# A minibinder for a STAS/SEC14 domain-containing protein

The target is a STAS/SEC14 domain-containing protein from Desulfomonile tiedjei.

Target sequence: MIEILDRSEGNILAVRAINKLTEEDYENVLIPKLEALIQTHGSARFLFFMDKDFGGWTSGGFWDYAKFGTKHQNDFDKVAAVGGPKWLEQWMKFKSYFVRAQIKTFPVESLEEAWTWIKS

Starting binder sequence: SKKEELERIIRLLEEADEDDEKFKKLLREAFMLLTEIIANGEDDEFLEEALSELLKFAKKYKKKKKKQ

Predicted structure:
């Protein structure tokens, strides 16, 4: 489940992930909003906040995440991942070698630092 | 298995010359295969170990690319 954060502005979409992320979350919420930002601004910035209640992805949700990232591999300026498991931090760092976007990970308590960075 | 395929790719990366386009191709294959493994729900320990190894190779490739 996705909660759009009120701090979203301009070409920045900021979200809080709650429980599991599903195909429906991507298809009905994330993909339309991010594609609109890309179309309007030429690129998007994405802040993904994984608080204590984040439970990962369903199999289909992760596939949609991966397909969307490949489709738009050059359409993001900055991506911030806040919180989440260690393997996801490592995976984001590995992914950064294949994409144009600046990707940065932050501990869960550093949401304000992530917000400052994503705006800079 | 997908885990066995990934372990084979890691072994090939250990043996490959990081100046080679084969090295870059192996990194891409590892990324795609790992994406499939994650989607199928593997445990965190396997993912952390595999990603630790793959990050070492990705850093080597990027460092060599800068020298060229």

All structures and effects on binding described here are computed from predictions of the interface, and none is measured.

## The helical face and a loop outside it

Step 1 mutates the binder's Phe31 to Tyr and Asp44 to Pro. With both in place, the starting design is predicted to be outperformed as a binder. On helix 2, Tyr31 keeps the old ring's contacts with target Trp91, Phe94, Lys95 and Phe98. Pro44 gives up a hydrogen bond to target Trp87 but still rests against it, now joined by binder Glu42. Proline may steady the beginning of helix 3, though neither mutation can be credited alone. This variant becomes the parent, the design on which further mutations are made.

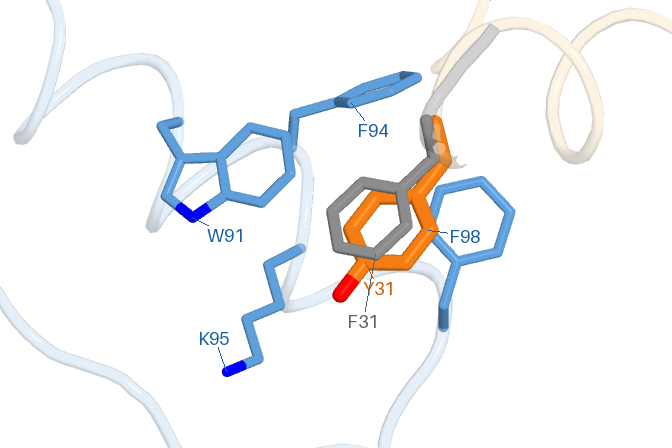
Phe31 to Tyr, with the old side chain gray, the new one orange, and target Trp91, Phe94, Lys95 and Phe98 blue. These views use one predicted model apiece and draw its polar contacts as dashes; the text goes by what most predictions agree on, which may be fewer bonds.

Step 2 changes Asp19 to Glu. Put simply, the binder is expected to stick about as well as before. Neither acid makes lasting contact with the target from this loop position, and the parent is retained.

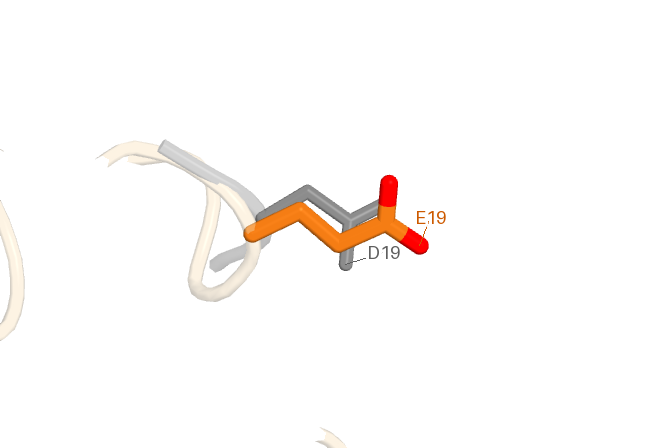
Asp19 to Glu, with no target residue near enough to be drawn.

Step 3 combines Tyr31 to Trp with Leu55 to Glu. In this variant, the modelled interaction is weakened. The larger ring reaches target Ala66 but leaves Phe98. On helix 3, Glu55 gains a salt bridge to target Lys93 and a hydrogen bond to Tyr97, while surrendering leucine's contacts with Gln90 and Phe94. The polar links may not repay the lost nonpolar packing, and the pair is dropped.

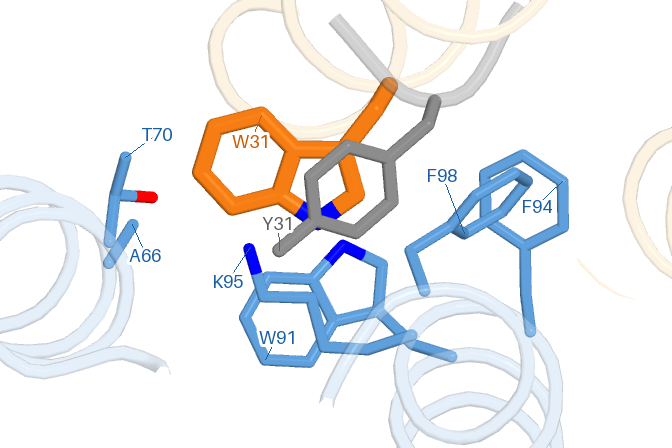
Tyr31 to Trp among target Ala66, Thr70, Trp91, Phe94, Lys95 and Phe98.

## Around target Trp87, Gln90 and Trp91

Step 4 mutates Leu47 to Asp and Glu48 to Tyr on helix 3. Afterwards, the binder is predicted to hold on far more loosely than the parent. Leu47 lies against target Trp87, whereas aspartate finds no stable partner. Tyr48 still meets Trp87 but lacks the contact with target Lys86 and the backbone hydrogen bond to Gln90. Binder residues 42 and 44 also part from Trp87, so uncovering its ring is a plausible cause. Neither mutation is kept.

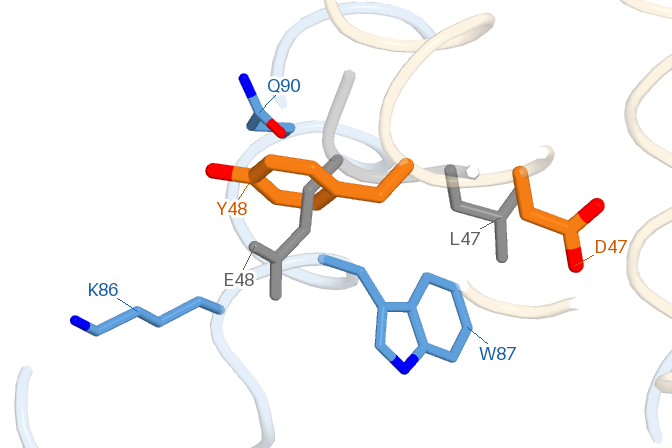
Leu47 to Asp and Glu48 to Tyr beside target Lys86, Trp87 and Gln90.

Step 5 assesses Leu55 to Ile with Lys59 to Glu; the modelled binder performs much like the parent. Isoleucine preserves the contacts with target Gln90, Lys93 and Phe94. Binder position 59, previously unengaged, forms a salt bridge with target Lys93 and a hydrogen bond with Tyr97. These bring no evident net gain, perhaps because water competes for the same groups. The parent stands.

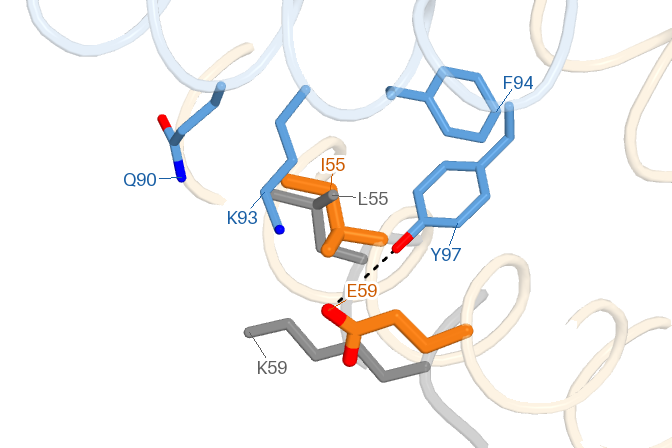
Leu55 to Ile and Lys59 to Glu with target Gln90, Lys93, Phe94 and Tyr97.

Step 6 takes Leu34 to Lys and Leu54 to Met. If both go ahead, the parent is expected to be the better binder by far, so they are discarded. Leu34 touches target Trp91 and Phe94, and Leu54 also meets Phe94. The variant cannot be placed reliably on the target, leaving its contacts unknown. A charge in this hydrophobic patch is a likely liability, although methionine may contribute.

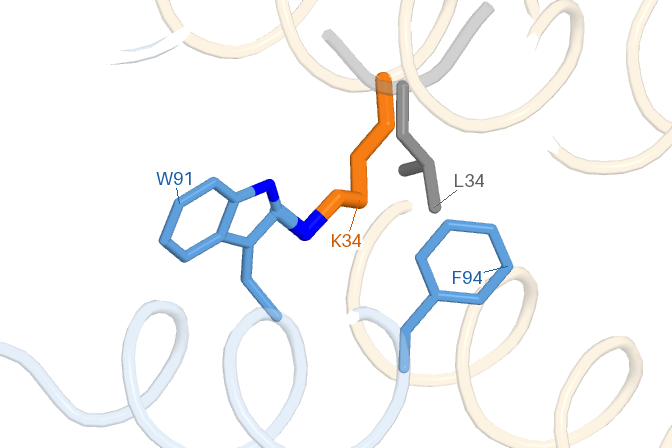
Leu34 to Lys near target Trp91 and Phe94.

Step 7 changes Ile38 to Tyr on helix 2. In plain terms, the binder is predicted to stick much less tightly. Isoleucine fits among target Phe62, Trp87 and Trp91. Tyrosine reaches target Trp57 and hydrogen bonds to its backbone but abandons Trp91, while binder Glu48 loses its backbone hydrogen bond to target Gln90. The long, flat side chain probably has the wrong shape for this space, and Ile38 stays.

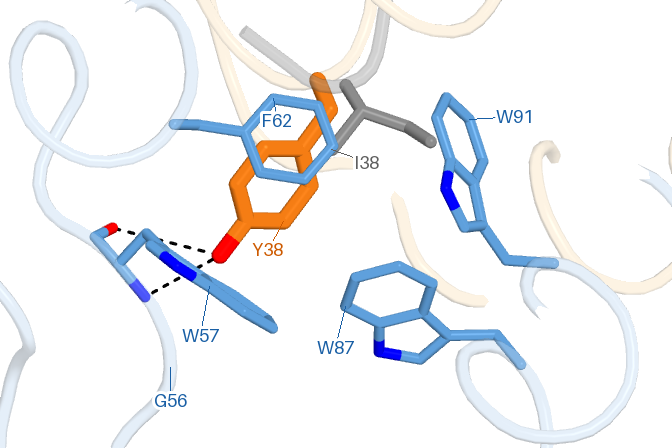
Ile38 to Tyr among target Gly56, Trp57, Phe62, Trp87 and Trp91.

Step 8 pairs Pro44 to Arg with Leu47 to Lys. In this variant, the computed interaction is greatly weakened. Lys47 still lies along target Trp87, but Arg44 does not, and binder Glu48 loses its links to target Lys86 and Gln90. Added positive charge may be unwelcome near Lys86, or the helix may miss its proline. The parent is unchanged.

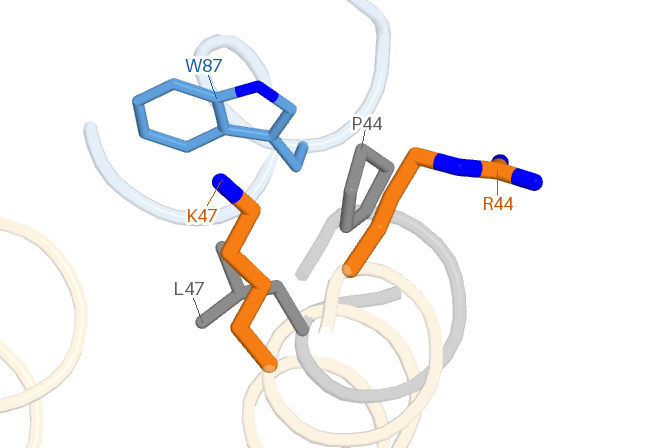
Pro44 to Arg and Leu47 to Lys beside target Trp87.

## Along target Phe94, Tyr97 and Phe98

Step 9 mutates Leu54 to Gly and Tyr61 to Arg. After these changes, the binder is expected to grip far more loosely than the parent, and no dependable arrangement of the complex emerges. In the parent, Tyr61 has no regular target partner, whereas Leu54 covers target Phe94. Glycine removes that side chain and tends to destabilize helices, making it the likelier cause. Both mutations are set aside.

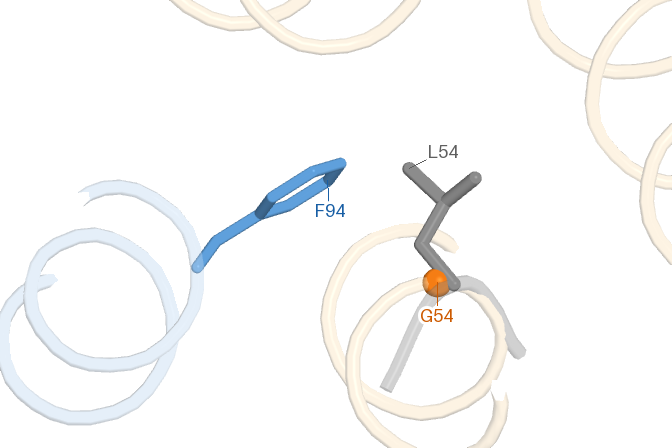
Leu54 to Gly next to target Phe94.

Step 10 tests Leu55 to Tyr with Tyr61 to Phe; the binder underperforms the parent in the prediction. Position 61 stays clear of the target with either ring. Tyr55 touches target Lys93 and Tyr97 but loses Gln90 and Phe94, much as Glu55 does, which suggests that an aliphatic side chain fits better here. The parent carries on.

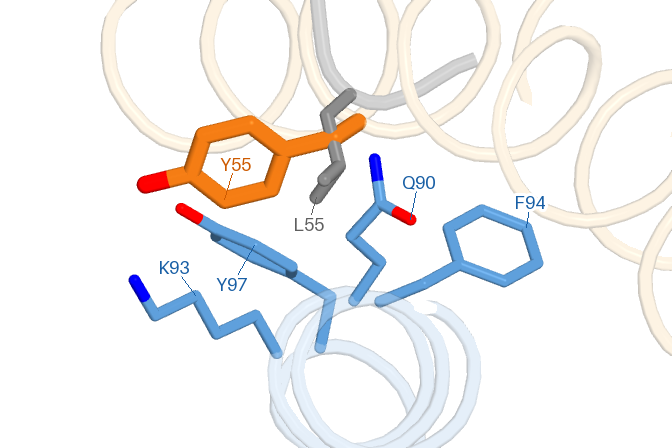
Leu55 to Tyr with target Gln90, Lys93, Phe94 and Tyr97.

Step 11 joins Tyr31 to Trp with Leu54 to Val. If these are made, the parent is predicted to remain much the better binder, and it is kept. Trp31 again reaches target Ala66, this time losing both Lys95 and Phe98. Val54 still touches target Phe94, but binder Leu51 no longer does. Enlarging one side chain while shortening another may shift how the helices sit.

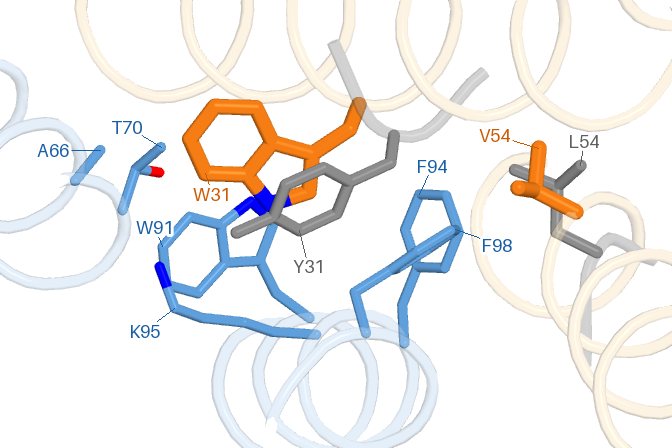
Tyr31 to Trp and Leu54 to Val with target Ala66, Trp91, Phe94, Lys95 and Phe98.

Step 12 changes Leu27 to Phe and Leu55 to Phe. Simply stated, the modelled binder sticks far less tightly. On helix 2, Phe27 retains contact with target Phe94 and Phe98. Phe55 keeps target Lys93 and Phe94 but trades Gln90 for Tyr97. Binder Glu48 loses its backbone hydrogen bond to Gln90, and binder Ala58 leaves Phe94. Despite new contacts farther along helix 3, the added rings may crowd the interface. Neither is adopted.

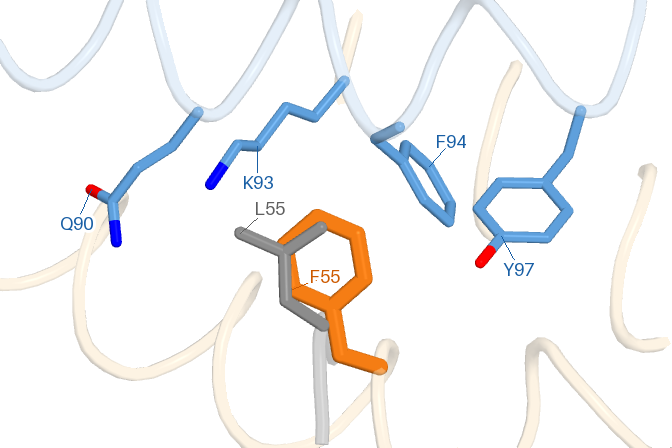
Leu55 to Phe with target Gln90, Lys93, Phe94 and Tyr97.

## Helix 2 and its surroundings

Step 13 mutates Ala39 to Val. In this variant, the predicted interaction is weakened. Valine keeps the backbone hydrogen bond to target Ser59 and the contacts with Phe62 and Trp63, and also presses against Ser59. No lost contact explains the result; tight space or valine's poorer fit to a helix might. Ala39 is retained.

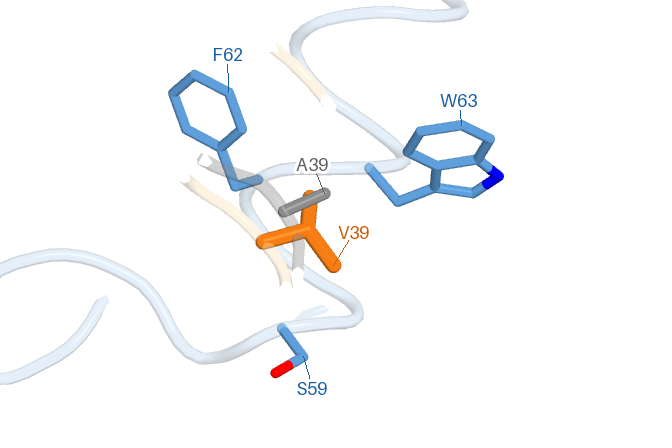
Ala39 to Val beside target Ser59, Phe62 and Trp63.

Step 14 takes Glu42 to Ala and Lys64 to Trp. After these mutations, the binder is expected to hold on more tightly than the parent. Loop residue 42 loses its contact with target Trp87, as does binder Pro44, and position 64 on helix 3 has no consistent target partner before or after. The contacts do not explain the gain. The double mutant becomes the parent.

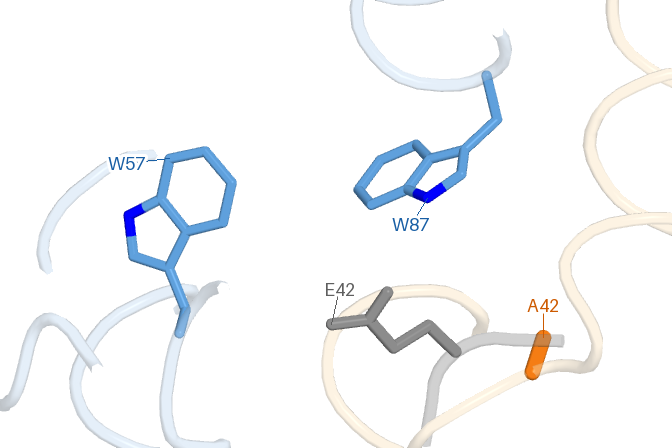
Glu42 to Ala near target Trp57 and Trp87.

Step 15 assesses Arg28 to Glu with Ile38 to Leu; the binder is computed to underperform the parent. Position 28 still meets target Phe98, and position 38 still meets target Phe62, Trp87 and Trp91. Either the reversed charge or the altered branching could matter, but the unchanged contacts cannot distinguish them. The pair is dropped.

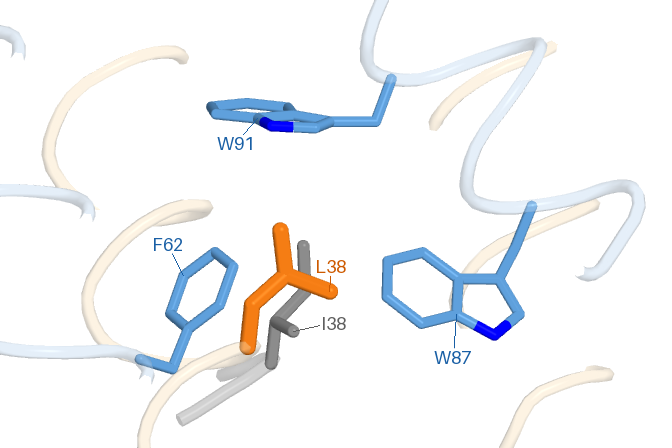
Ile38 to Leu among target Phe62, Trp87 and Trp91.

Step 16 combines Leu27 to Phe with Leu54 to Tyr. If both go ahead, the parent is predicted to be the better binder, so it stays. Leu27 only grazes target Phe94 and Phe98, whereas Phe27 engages them along with Tyr97. Tyr54 keeps Phe94. However, binder Leu34 separates from target Trp91 and binder Ala58 from Phe94, suggesting that the extra bulk displaces existing packing.

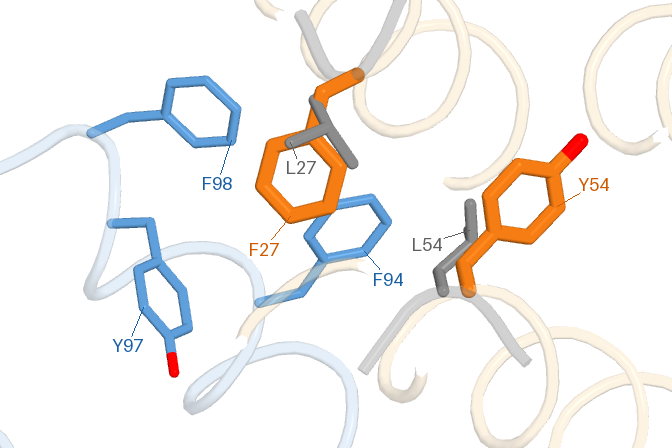
Leu27 to Phe and Leu54 to Tyr with target Phe94, Tyr97 and Phe98.

Step 17 changes Leu34 to Gly and Glu36 to Leu. In short, the binder is expected to stick less tightly. Leu36 lies against target Trp63 as glutamate does, but Gly34 loses target Phe94 and only brushes Trp91. Binder Thr35 now reaches Trp91, apparently without making up for the missing leucine. Neither mutation is carried forward.

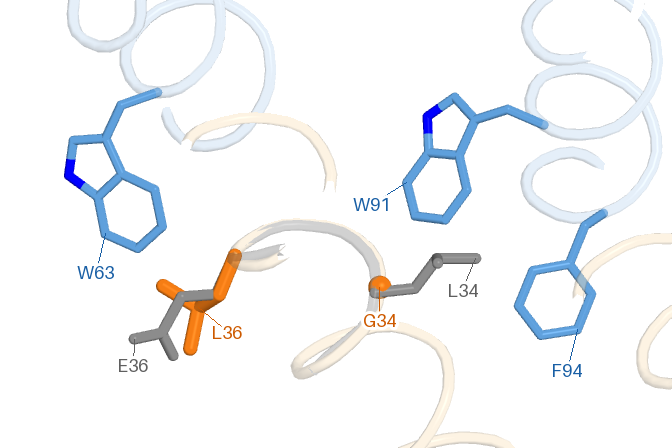
Leu34 to Gly and Glu36 to Leu with target Trp63, Trp91 and Phe94.

Step 18 mutates Thr35 to Ile. In this variant, the modelled interaction is strengthened. Threonine touches only target Phe62, while isoleucine also reaches Trp63, Ala66 and Trp91. A larger side chain with no hydroxyl probably fills this nonpolar space better, even though binder Leu51 loses contact with target Trp87. The gain belongs to this single mutation, which is kept.

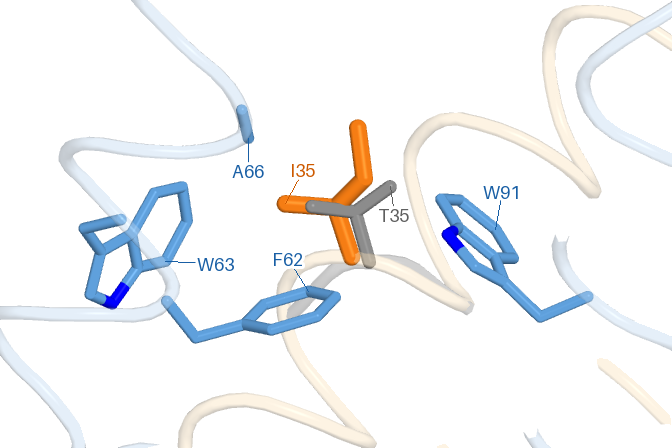
Thr35 to Ile among target Phe62, Trp63, Ala66 and Trp91.

## The interface as a whole

The best design carries Phe31 to Tyr, Thr35 to Ile, Glu42 to Ala, Asp44 to Pro and Lys64 to Trp. Its interface is modelled with confidence, and it is predicted to bind far better than the starting design.

Final binder sequence: SKKEELERIIRLLEEADEDDEKFKKLLREAYMLLIEIIANGADPEFLEEALSELLKFAKKYKKWKKKQ

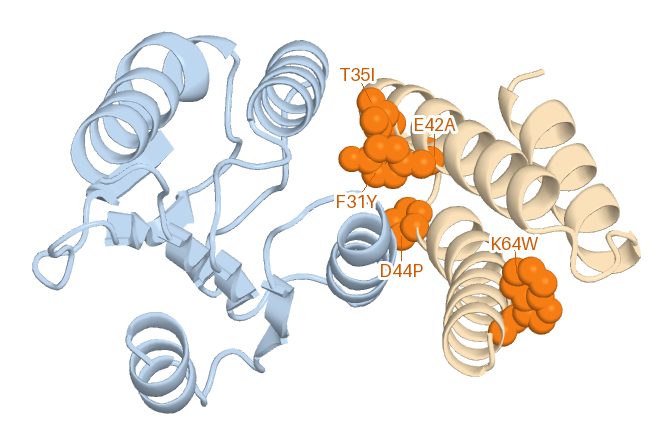
The whole final complex, with the target pale blue, the binder pale orange and side chains that differ from the start as orange spheres.

The predictions favor a binder that covers the target's aromatic surface with closely fitted, mostly aliphatic side chains. On helix 2, this means isoleucine at 35 and 38 against target Phe62 and Trp91, leucine at 34, and a small alanine at 39. Binder Tyr31 spans target Trp91, Phe94, Lys95 and Phe98. On helix 3, leucines at 47, 51, 54 and 55 cover the stretch from target Trp87 to Phe94, with isoleucine apparently tolerated at 55, and binder Glu48 makes a backbone hydrogen bond to target Gln90. The binder's Tyr31 and Pro44 are supported only as a pair, as are Ala42 and Trp64.

The clearest choices to avoid are tyrosine at 38 and valine at 39, each tested alone. Paired mutations also argue against charge at 34 or 47, glycine at 34 or 54, tryptophan at 31, and aromatic rings at 27, 54 or 55. Extra polar links to target Lys93 and Tyr97 show no net benefit. The predictions instead favor filling available nonpolar space, as at position 35, with a side chain that leaves the surrounding packing largely intact.